The target is a zinc-ribbon 15 domain-containing protein from Marinifilaceae.

Target sequence: MIFIFGANDKVIEQRQSYQQEHCYNCNNTTHWTLEKNATFASLFFISVFPIKTRYIYYCPICRNGRQLEKEEYERMR

Starting nanobody, numbered sequentially along the chain: EVQLVESGGGLVQPGGSLRLSCAASGVTSSNNLMGWFRQAPGKGREFVATHDIYGGIVRTNYADSVKGRFTISRDNAGNSVYLQMNSLRAEDTAVYYCLFKEEKGGTIIFSIQYWGQGTQVTVSS

Predicted starting complex, target first:
């Protein structure tokens, strides 16, 4: 029997920031994206459980941004 | 290593149309951002449009100066990006550069960023 294991990424939560941010990478000022995503372990191409969770805050135009700690994300959510 | 080849530039009269293409080779992730920036003589590089494939979602963004006139799209394989430029104006004259960013290590924030060599668009009578 051959088991197929893999990992895939999924966006769990996403919203726009309340205030606009300036992006020095693309020189645009816009509402940034606050996002929670996770890597899931997969069996037969089915996501089973999360193995790593990430919280990120980024410019939606060019995806320049930063990773957040969970606590900071929760305050900003 | 990702390599980008732009094409489709040229000389066109005001009100005319051009379609730019950018083909990416060496792509390793289906989640990536492609887009177009432009640089007129004596000016900095300016955002035009982006097409971002992320988590099964497609997001597009346009500079205010091109909204309604330019449309960004991708081929079915997702490795080429196109910029349909309609109602061209003299101020659209610039070298247009293809941008490519992709995820590495499971994070979109630290994407490697690649630029093409550029293709000239000239809008003149």
């Amino acid at each position: 029997m051959i088991f197929i294991f893999g990992a895939n990424d999924k966006v769990i939560e996403q919203r726009q920031s309340y205030q606009q941010e300036h992006c020095y990478n693309c020189n645009n000022t816009t509402h940034w994206t606050l996002e929670k995503n996770a890597t899931f372990a997969s069996l037969f191409f089915i996501s089973v459980f999360p193995i790593k969770t990430r919280y990120i805050y980024y410019c939606p135009i060019c995806r320049n941004g930063r990773q957040l700690e969970k606590e900071e994300y929760e305050r900003m959510r | 290593e990702v390599q980008l080849v732009e094409s489709g530039g040229g000389l066109v009269q005001p009100g005319g149309s051009l379609r730019l293409s950018c083909a990416a080779s060496g792509v390793t992730s289906s989640n990536n951002l492609m887009g177009w920036f432009r640089q007129a003589p004596g000016k900095g590089r300016e955002f035009v449009a982006t097409h971002d494939i992320y988590g099964g979602i497609v997001r597009t963004n346009y500079a205010d100066s091109v909204k309604g006139r330019f449309t960004i799209s991708r081929d079915n394989a997702g490795n080429s990006v196109y910029l349909q430029m309609n109602s061209l104006r003299a101020e659209d004259t610039a070298v247009y550069y293809c941008l490519f960013k992709e995820e590495k290590g499971g994070t979109i924030i630290f994407s490697i960023q690649y630029w093409g060599q550029g293709t000239q668009v000239t809008v003149s009578s």

All structures and binding effects here are computed, not measured.

## Variant 1

Problem: Is p.Tyr54Gln a predicted improvement over the starting design?

Solution: No, it's on par, so the parent stays. In CDR2, Tyr54 packs against target Val11, Glu35 and Arg63 and hydrogen-bonds to Glu35 and Asn37. Glutamine trades these for a hydrogen bond to target Arg63, which may compensate.

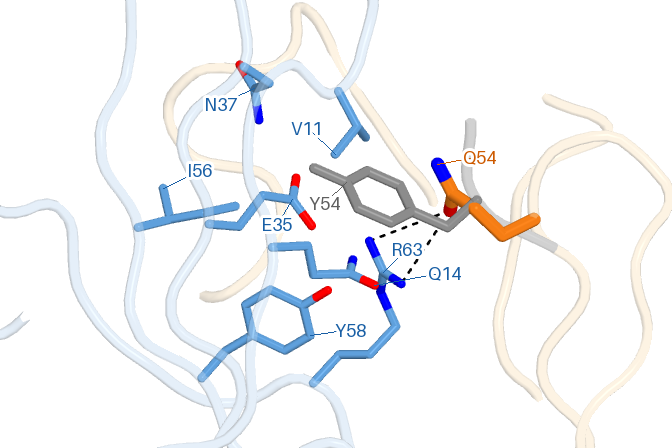
p.Tyr54Gln near target Glu35, Asn37 and Arg63, with the old side chain gray, the new orange and target residues blue. The close-ups each come from a single predicted structure, whose polar contacts are dashed; only those that persist from model to model count as bonds in the text.

## Variant 2

Problem: Is p.Lys101Arg + p.Ile108Arg predicted to be the better binder?

Solution: Yes, and it becomes the parent. In CDR3, Arg101 keeps lysine's hydrogen bond to the target Cys62 backbone and adds packing. Arg108 leaves target Ile56 for a salt bridge with Asp9 and a backbone hydrogen bond to Arg63, despite approaching positive Arg54. Either change could be responsible.

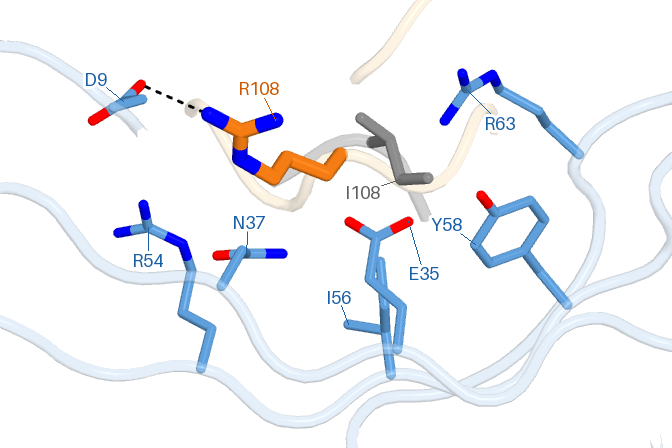
p.Ile108Arg near target Asp9, Arg54 and Arg63.

## Variant 3

Problem: Is p.Asp52Phe + p.Ile109Phe harmful or helpful in the model?

Solution: Very harmful, apparently. No reliable binding arrangement emerges. Phenylalanine cannot reproduce the salt bridge from CDR2's Asp52 to target Arg63, and a ring at 109 may crowd target Ile56 and Gly65.

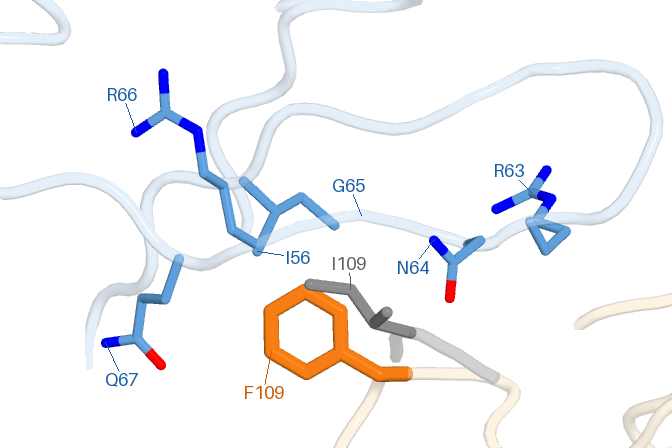
p.Ile109Phe near target Ile56, Gly65 and Arg66.

## Variant 4

Problem: Is p.Ile109Leu a predicted improvement over the parent?

Solution: Yes, and it is carried forward. This CDR3 residue still packs against target Ile56, Gly65 and Arg66, but exchanges Asn64 for Tyr58. Leucine branches farther from the backbone, which may suit this partly hydrophobic surface.

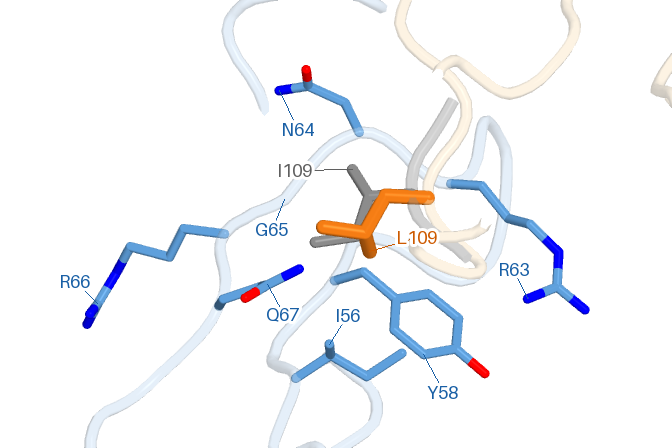
p.Ile109Leu near target Ile56, Tyr58 and Arg66.

## Variant 5

Problem: Is p.Leu33Asn + p.Thr50Val + p.Leu109Val + p.Gln113Arg predicted to bind better?

Solution: No, far worse, and its placement is uncertain. In the parent, CDR1's Leu33 packs on target Cys62, while Thr50 and Gln113 hydrogen-bond to the target's Ile61 backbone and Asn25, respectively. Valine lacks threonine's hydroxyl and leucine's reach, so several losses may combine.

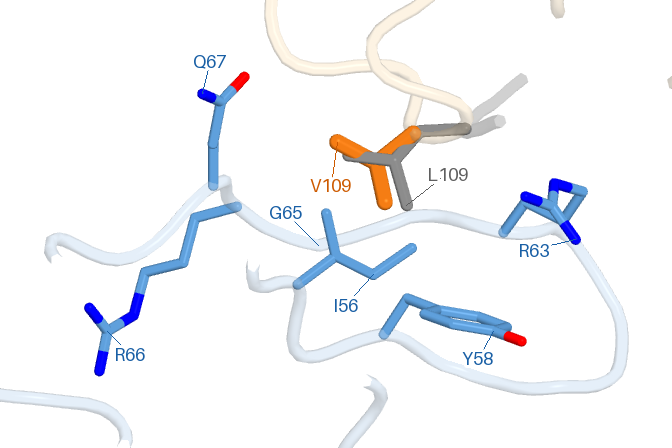
p.Leu109Val near target Ile56 and Tyr58.

## Variant 6

Problem: Is p.Leu33Phe + p.Tyr54Asn + p.Arg101Tyr + p.Phe110Tyr expected to harm or help?

Solution: It appears very harmful. Positions 33, 54 and 110 keep their target partners, but Tyr101 abandons the target Cys62 backbone for Asn25. Binder Arg108 loses the salt bridge it makes in this parent, to target Glu35, and nears Arg54. These polar losses may explain the drop.

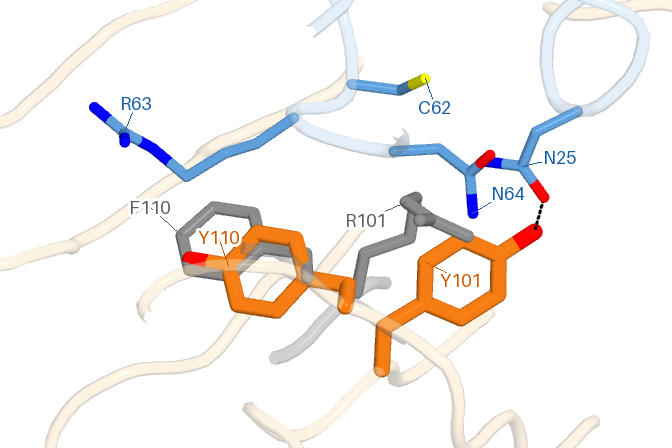
p.Phe110Tyr + p.Arg101Tyr near target Asn25, Cys62 and Arg63.

## Variant 7

Problem: Is p.Leu33Ser + p.Tyr54Gly + p.Arg101Tyr + p.Arg108Tyr a predicted improvement?

Solution: No, it's a large step backward, without a dependable model of the complex. Serine and glycine remove bulk that rested on target Cys62 and Arg63, and Tyr108 lacks the charge to pair with target Glu35. No single culprit can be identified.

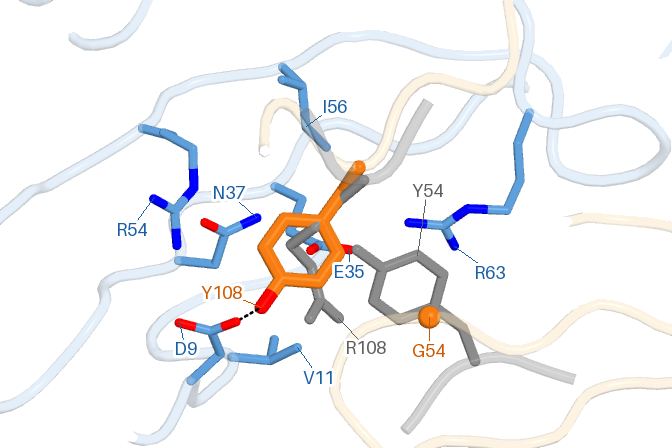
p.Arg108Tyr + p.Tyr54Gly near target Glu35, Asn37 and Arg63.

## Variant 8

Problem: Is p.Leu33Trp + p.Thr50Phe predicted to be the better binder?

Solution: No, far worse, and it finds no convincing position. Leu33 and Thr50 meet the target loop at Cys62 and Ile61. Two large rings may not fit there, and phenylalanine forfeits threonine's hydrogen bond.

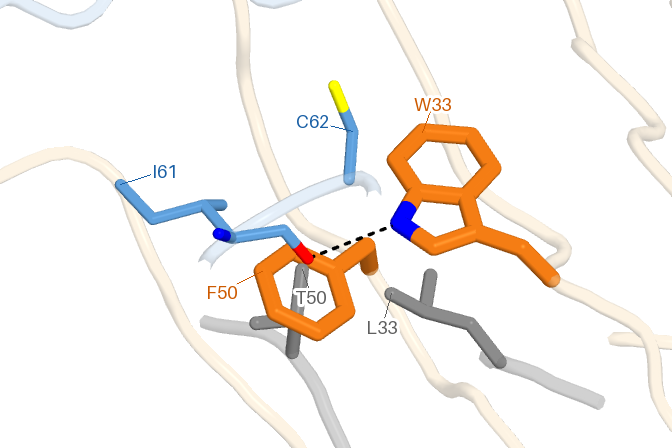
p.Leu33Trp + p.Thr50Phe near target Ile61 and Cys62.

## Variant 9

Problem: Is p.Arg59Gln + p.Thr107Val harmful or helpful in the model?

Solution: Neither, apparently, so it is not kept. Gln59 removes a positive charge beside target Arg63 but makes little contact. Val107 turns threonine's glancing contact into packing on target Arg54 and Gln67. Neither apparent gain shows in the outcome.

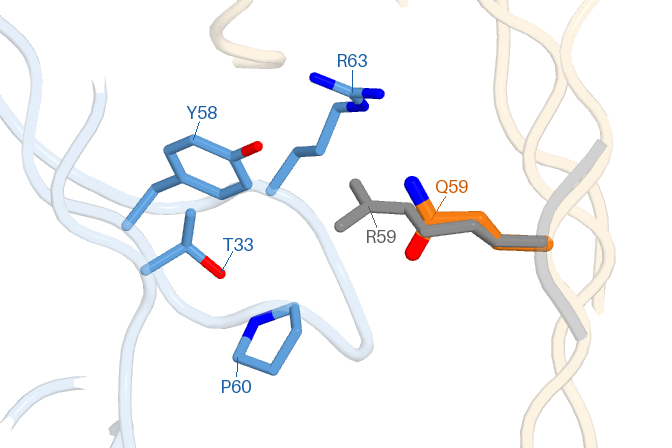
p.Arg59Gln near target Pro60 and Arg63.

## Variant 10

Problem: Is p.Arg101Val + p.Gly106Trp + p.Leu109Ser + p.Phe110Asp a predicted improvement?

Solution: No, it falls far behind, with no trustworthy placement. Valine cannot make arginine's hydrogen bond to target Cys62, and the side chains covering target Ile56 and Arg63 shrink. Tryptophan may also constrain CDR3 where glycine allows flexibility.

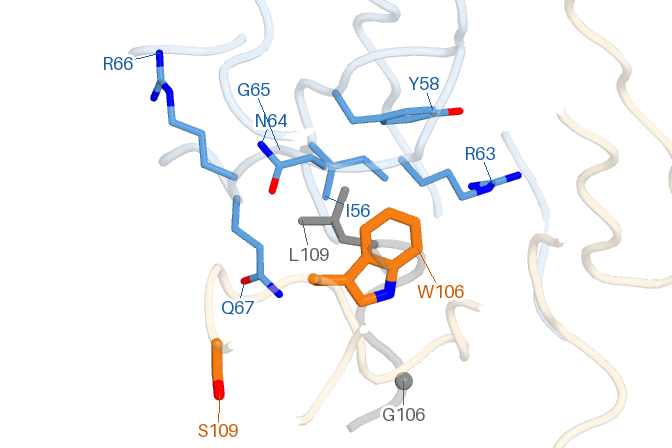
p.Leu109Ser + p.Gly106Trp laid onto the parent's pose, near target Ile56, Tyr58 and Arg66.

## Variant 11

Problem: Is p.Asp52Gln + p.Arg108Gln predicted to bind better?

Solution: No, far worse, and the complex is poorly defined. Neutral glutamines remove two salt bridges, from binder Asp52 to target Arg63 and from binder Arg108 to target Glu35. Charge pairing probably matters at one or both.

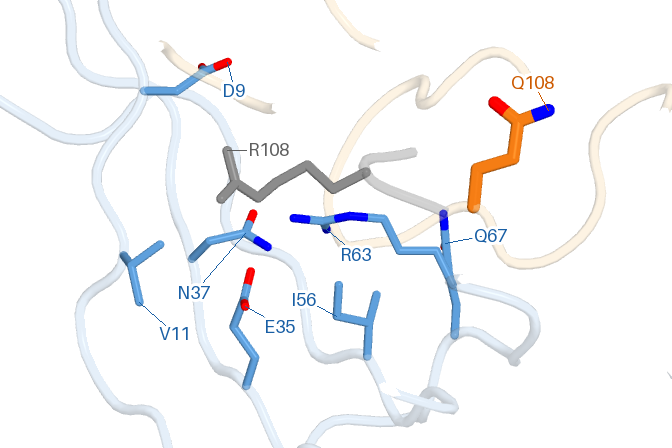
p.Arg108Gln laid onto the parent's pose, near target Glu35, Asn37 and Arg63.

## Variant 12

Problem: Is p.Tyr54Arg + p.Arg108Ile + p.Leu109Ile + p.Phe110Gly expected to harm or help?

Solution: Harm, apparently. The binder shifts, and its new Arg54 takes over the salt bridge to target Glu35 but lies near positive Arg63. Ile108 covers target Ile56 and Tyr58, while Ile109 moves to Gln67. Gly110 loses phenylalanine's packing and backbone hydrogen bond with target Arg63, a plausible cost.

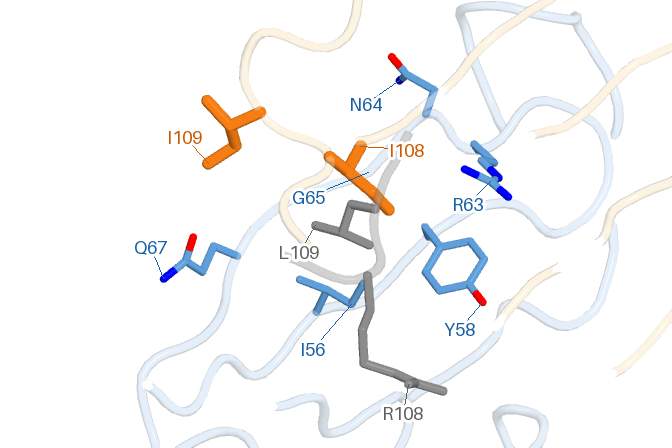
p.Arg108Ile + p.Leu109Ile near target Ile56, Tyr58 and Gln67, with the old binder laid onto the new pose.

## Variant 13

Problem: Is p.Val58Ile + p.Glu103Asp + p.Phe110Tyr + p.Ile112Asn a predicted improvement?

Solution: Yes, and it becomes the parent. In CDR3, Asp103 forms a salt bridge with target Arg54, where the longer glutamate had no stable contact. Tyr110 keeps the packing on target Arg63 but not the backbone bond, and positions 58 and 112 make no lasting contact. Binder Asn31 and Tyr54 now reach target Asp9, while Arg108 lets go of Glu35. The new bridge may contribute, but is not tested alone.

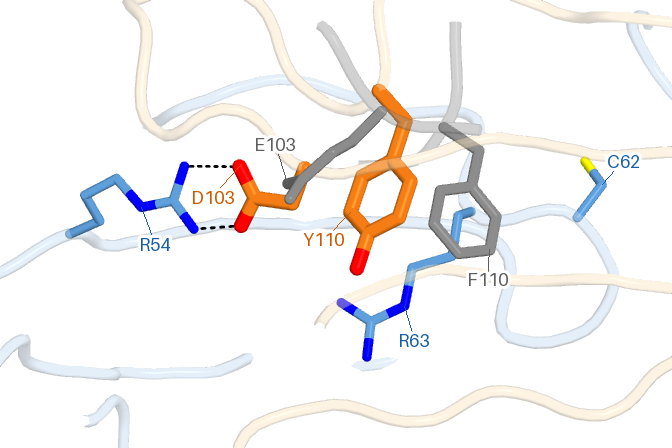
p.Phe110Tyr + p.Glu103Asp near target Arg54 and Arg63.

## Variant 14

Problem: Is p.Tyr54Gln predicted to be the better binder on this parent?

Solution: No, worse. Binder Tyr54 now packs on target Asp9, Val11 and Asn37 and hydrogen-bonds to Asn37 and Arg54. Glutamine only rests on target Arg63, and binder Asn31 loses its bond to Asp9, although Arg108 regains salt bridges. This change was neutral earlier, so tyrosine's value seems to depend on its surroundings.

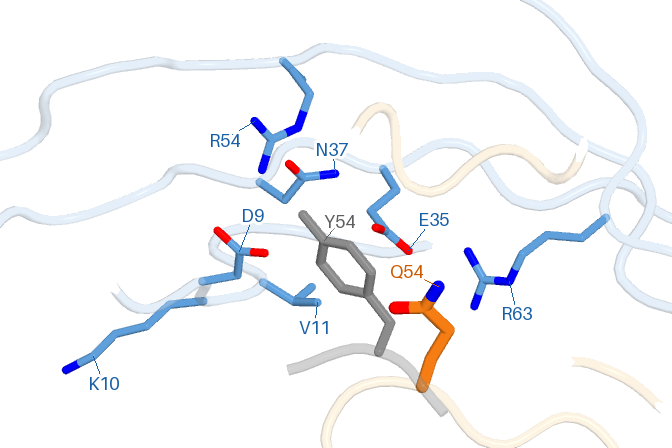
p.Tyr54Gln near target Asp9, Val11, Asn37 and Arg54.

## Variant 15

Problem: Is p.Asn31Asp + p.Leu109Asp harmful or helpful in the model?

Solution: Very harmful, apparently. The binder shifts, and CDR1's Asp31 loses asparagine's hydrogen bond to target Asp9, perhaps through charge repulsion. Asp109 gives up leucine's packing on target Ile56, Arg66 and Gln67, where a carboxylate may be costly to bury.

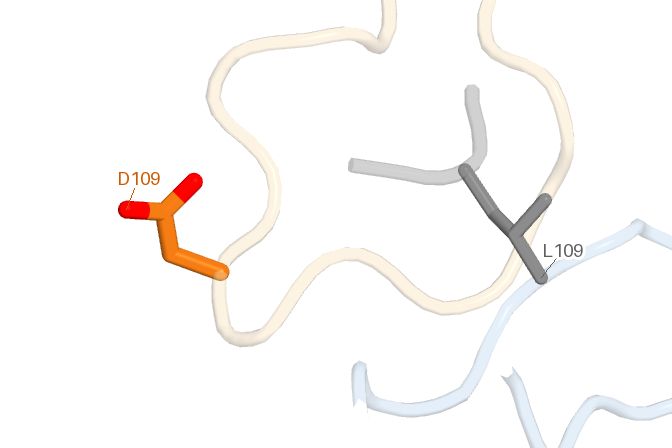
p.Leu109Asp, with the old binder laid onto the new pose and no target residue close enough to draw.

## Variant 16

Problem: Is p.Ile57Tyr + p.Leu109Ser a predicted improvement?

Solution: No, it's on par, and the parent stays. Ser109 only grazes the target, but Tyr57 gives CDR2 new packing on target Val11, and binder Thr107 gains a backbone hydrogen bond to target Gln67. These gains may offset the loss of leucine.

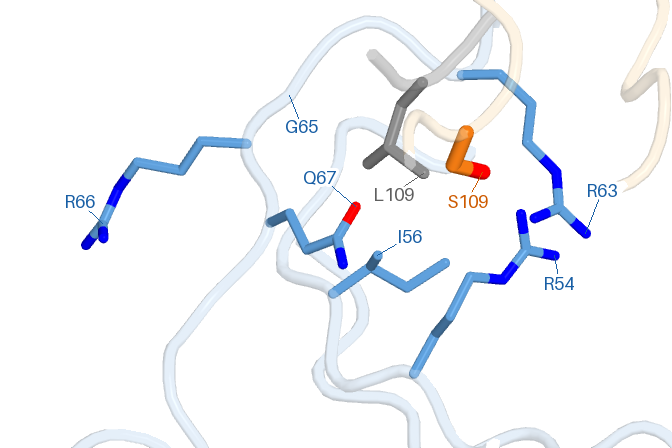
p.Leu109Ser near target Ile56, Arg66 and Gln67.

## Variant 17

Problem: Is p.Asp52Glu + p.Asp103Glu + p.Gly105Asn + p.Leu109Ile predicted to bind better?

Solution: No, far worse. Glu52 keeps the salt bridge to target Arg63 but loses packing, Glu103 loses the bridge to target Arg54, and Asn105 loses glycine's backbone bond to target Lys52. Ile109 touches more residues, evidently without making up for this. Side-chain length seems to matter alongside charge.

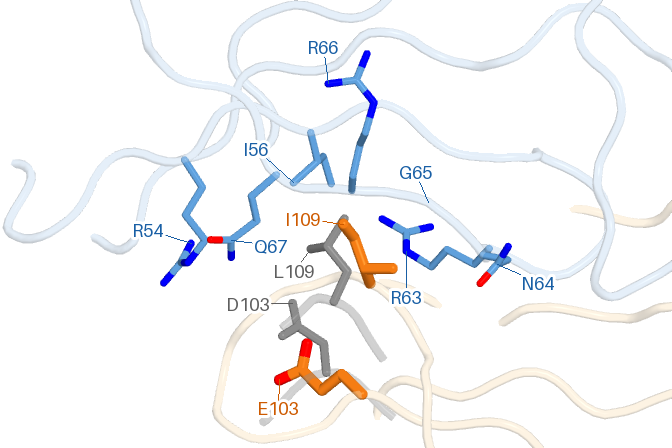
p.Leu109Ile + p.Asp103Glu near target Arg54, Ile56 and Arg66.

## What the target wants

Variant 13 is the best design, predicted to bind far better than the start, with a confidently modelled interface. It carries p.Val58Ile + p.Lys101Arg + p.Glu103Asp + p.Ile108Arg + p.Ile109Leu + p.Phe110Tyr + p.Ile112Asn.

Final sequence: EVQLVESGGGLVQPGGSLRLSCAASGVTSSNNLMGWFRQAPGKGREFVATHDIYGGIIRTNYADSVKGRFTISRDNAGNSVYLQMNSLRAEDTAVYYCLFREDKGGTRLYSNQYWGQGTQVTVSS

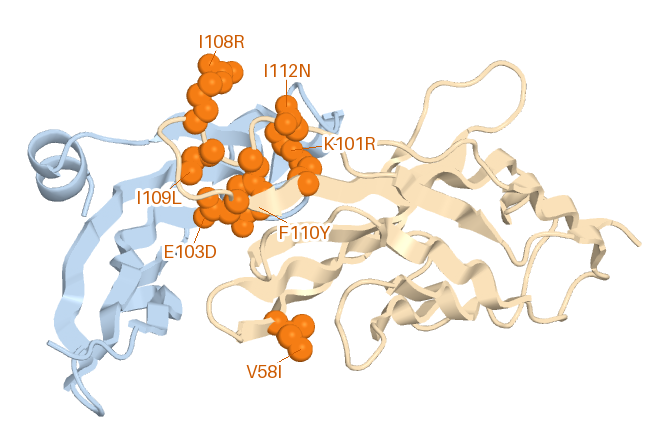
The final complex, with the target pale blue, the binder pale orange and side chains that differ from the start as orange spheres.

The predictions favor a close fit around target Ile61, Cys62 and Arg63. Binder Thr50 and Arg101 donate hydrogen bonds to the target backbone, Leu33 supplies moderate hydrophobic bulk, and an aromatic ring at 110 covers Arg63. Framework Phe37 and Phe47, never varied, pack on target Cys26 and Ile61, respectively.

They also favor short acidic side chains at binder 52 and 103, facing target Arg63 and Arg54. Neutral Asn31 and aromatic Tyr54 suit the area around target Asp9. Leucine is preferred to isoleucine at 109, beside target Ile56, although serine is tolerated alongside Tyr57. Arg108 arrives with a gain but has no stable final contact.

The predictions argue against large rings at binder 33 and 50, loss of charge at 52, and aspartate at 31 and 109. These cautions all come from combined changes, so each is uncertain on its own.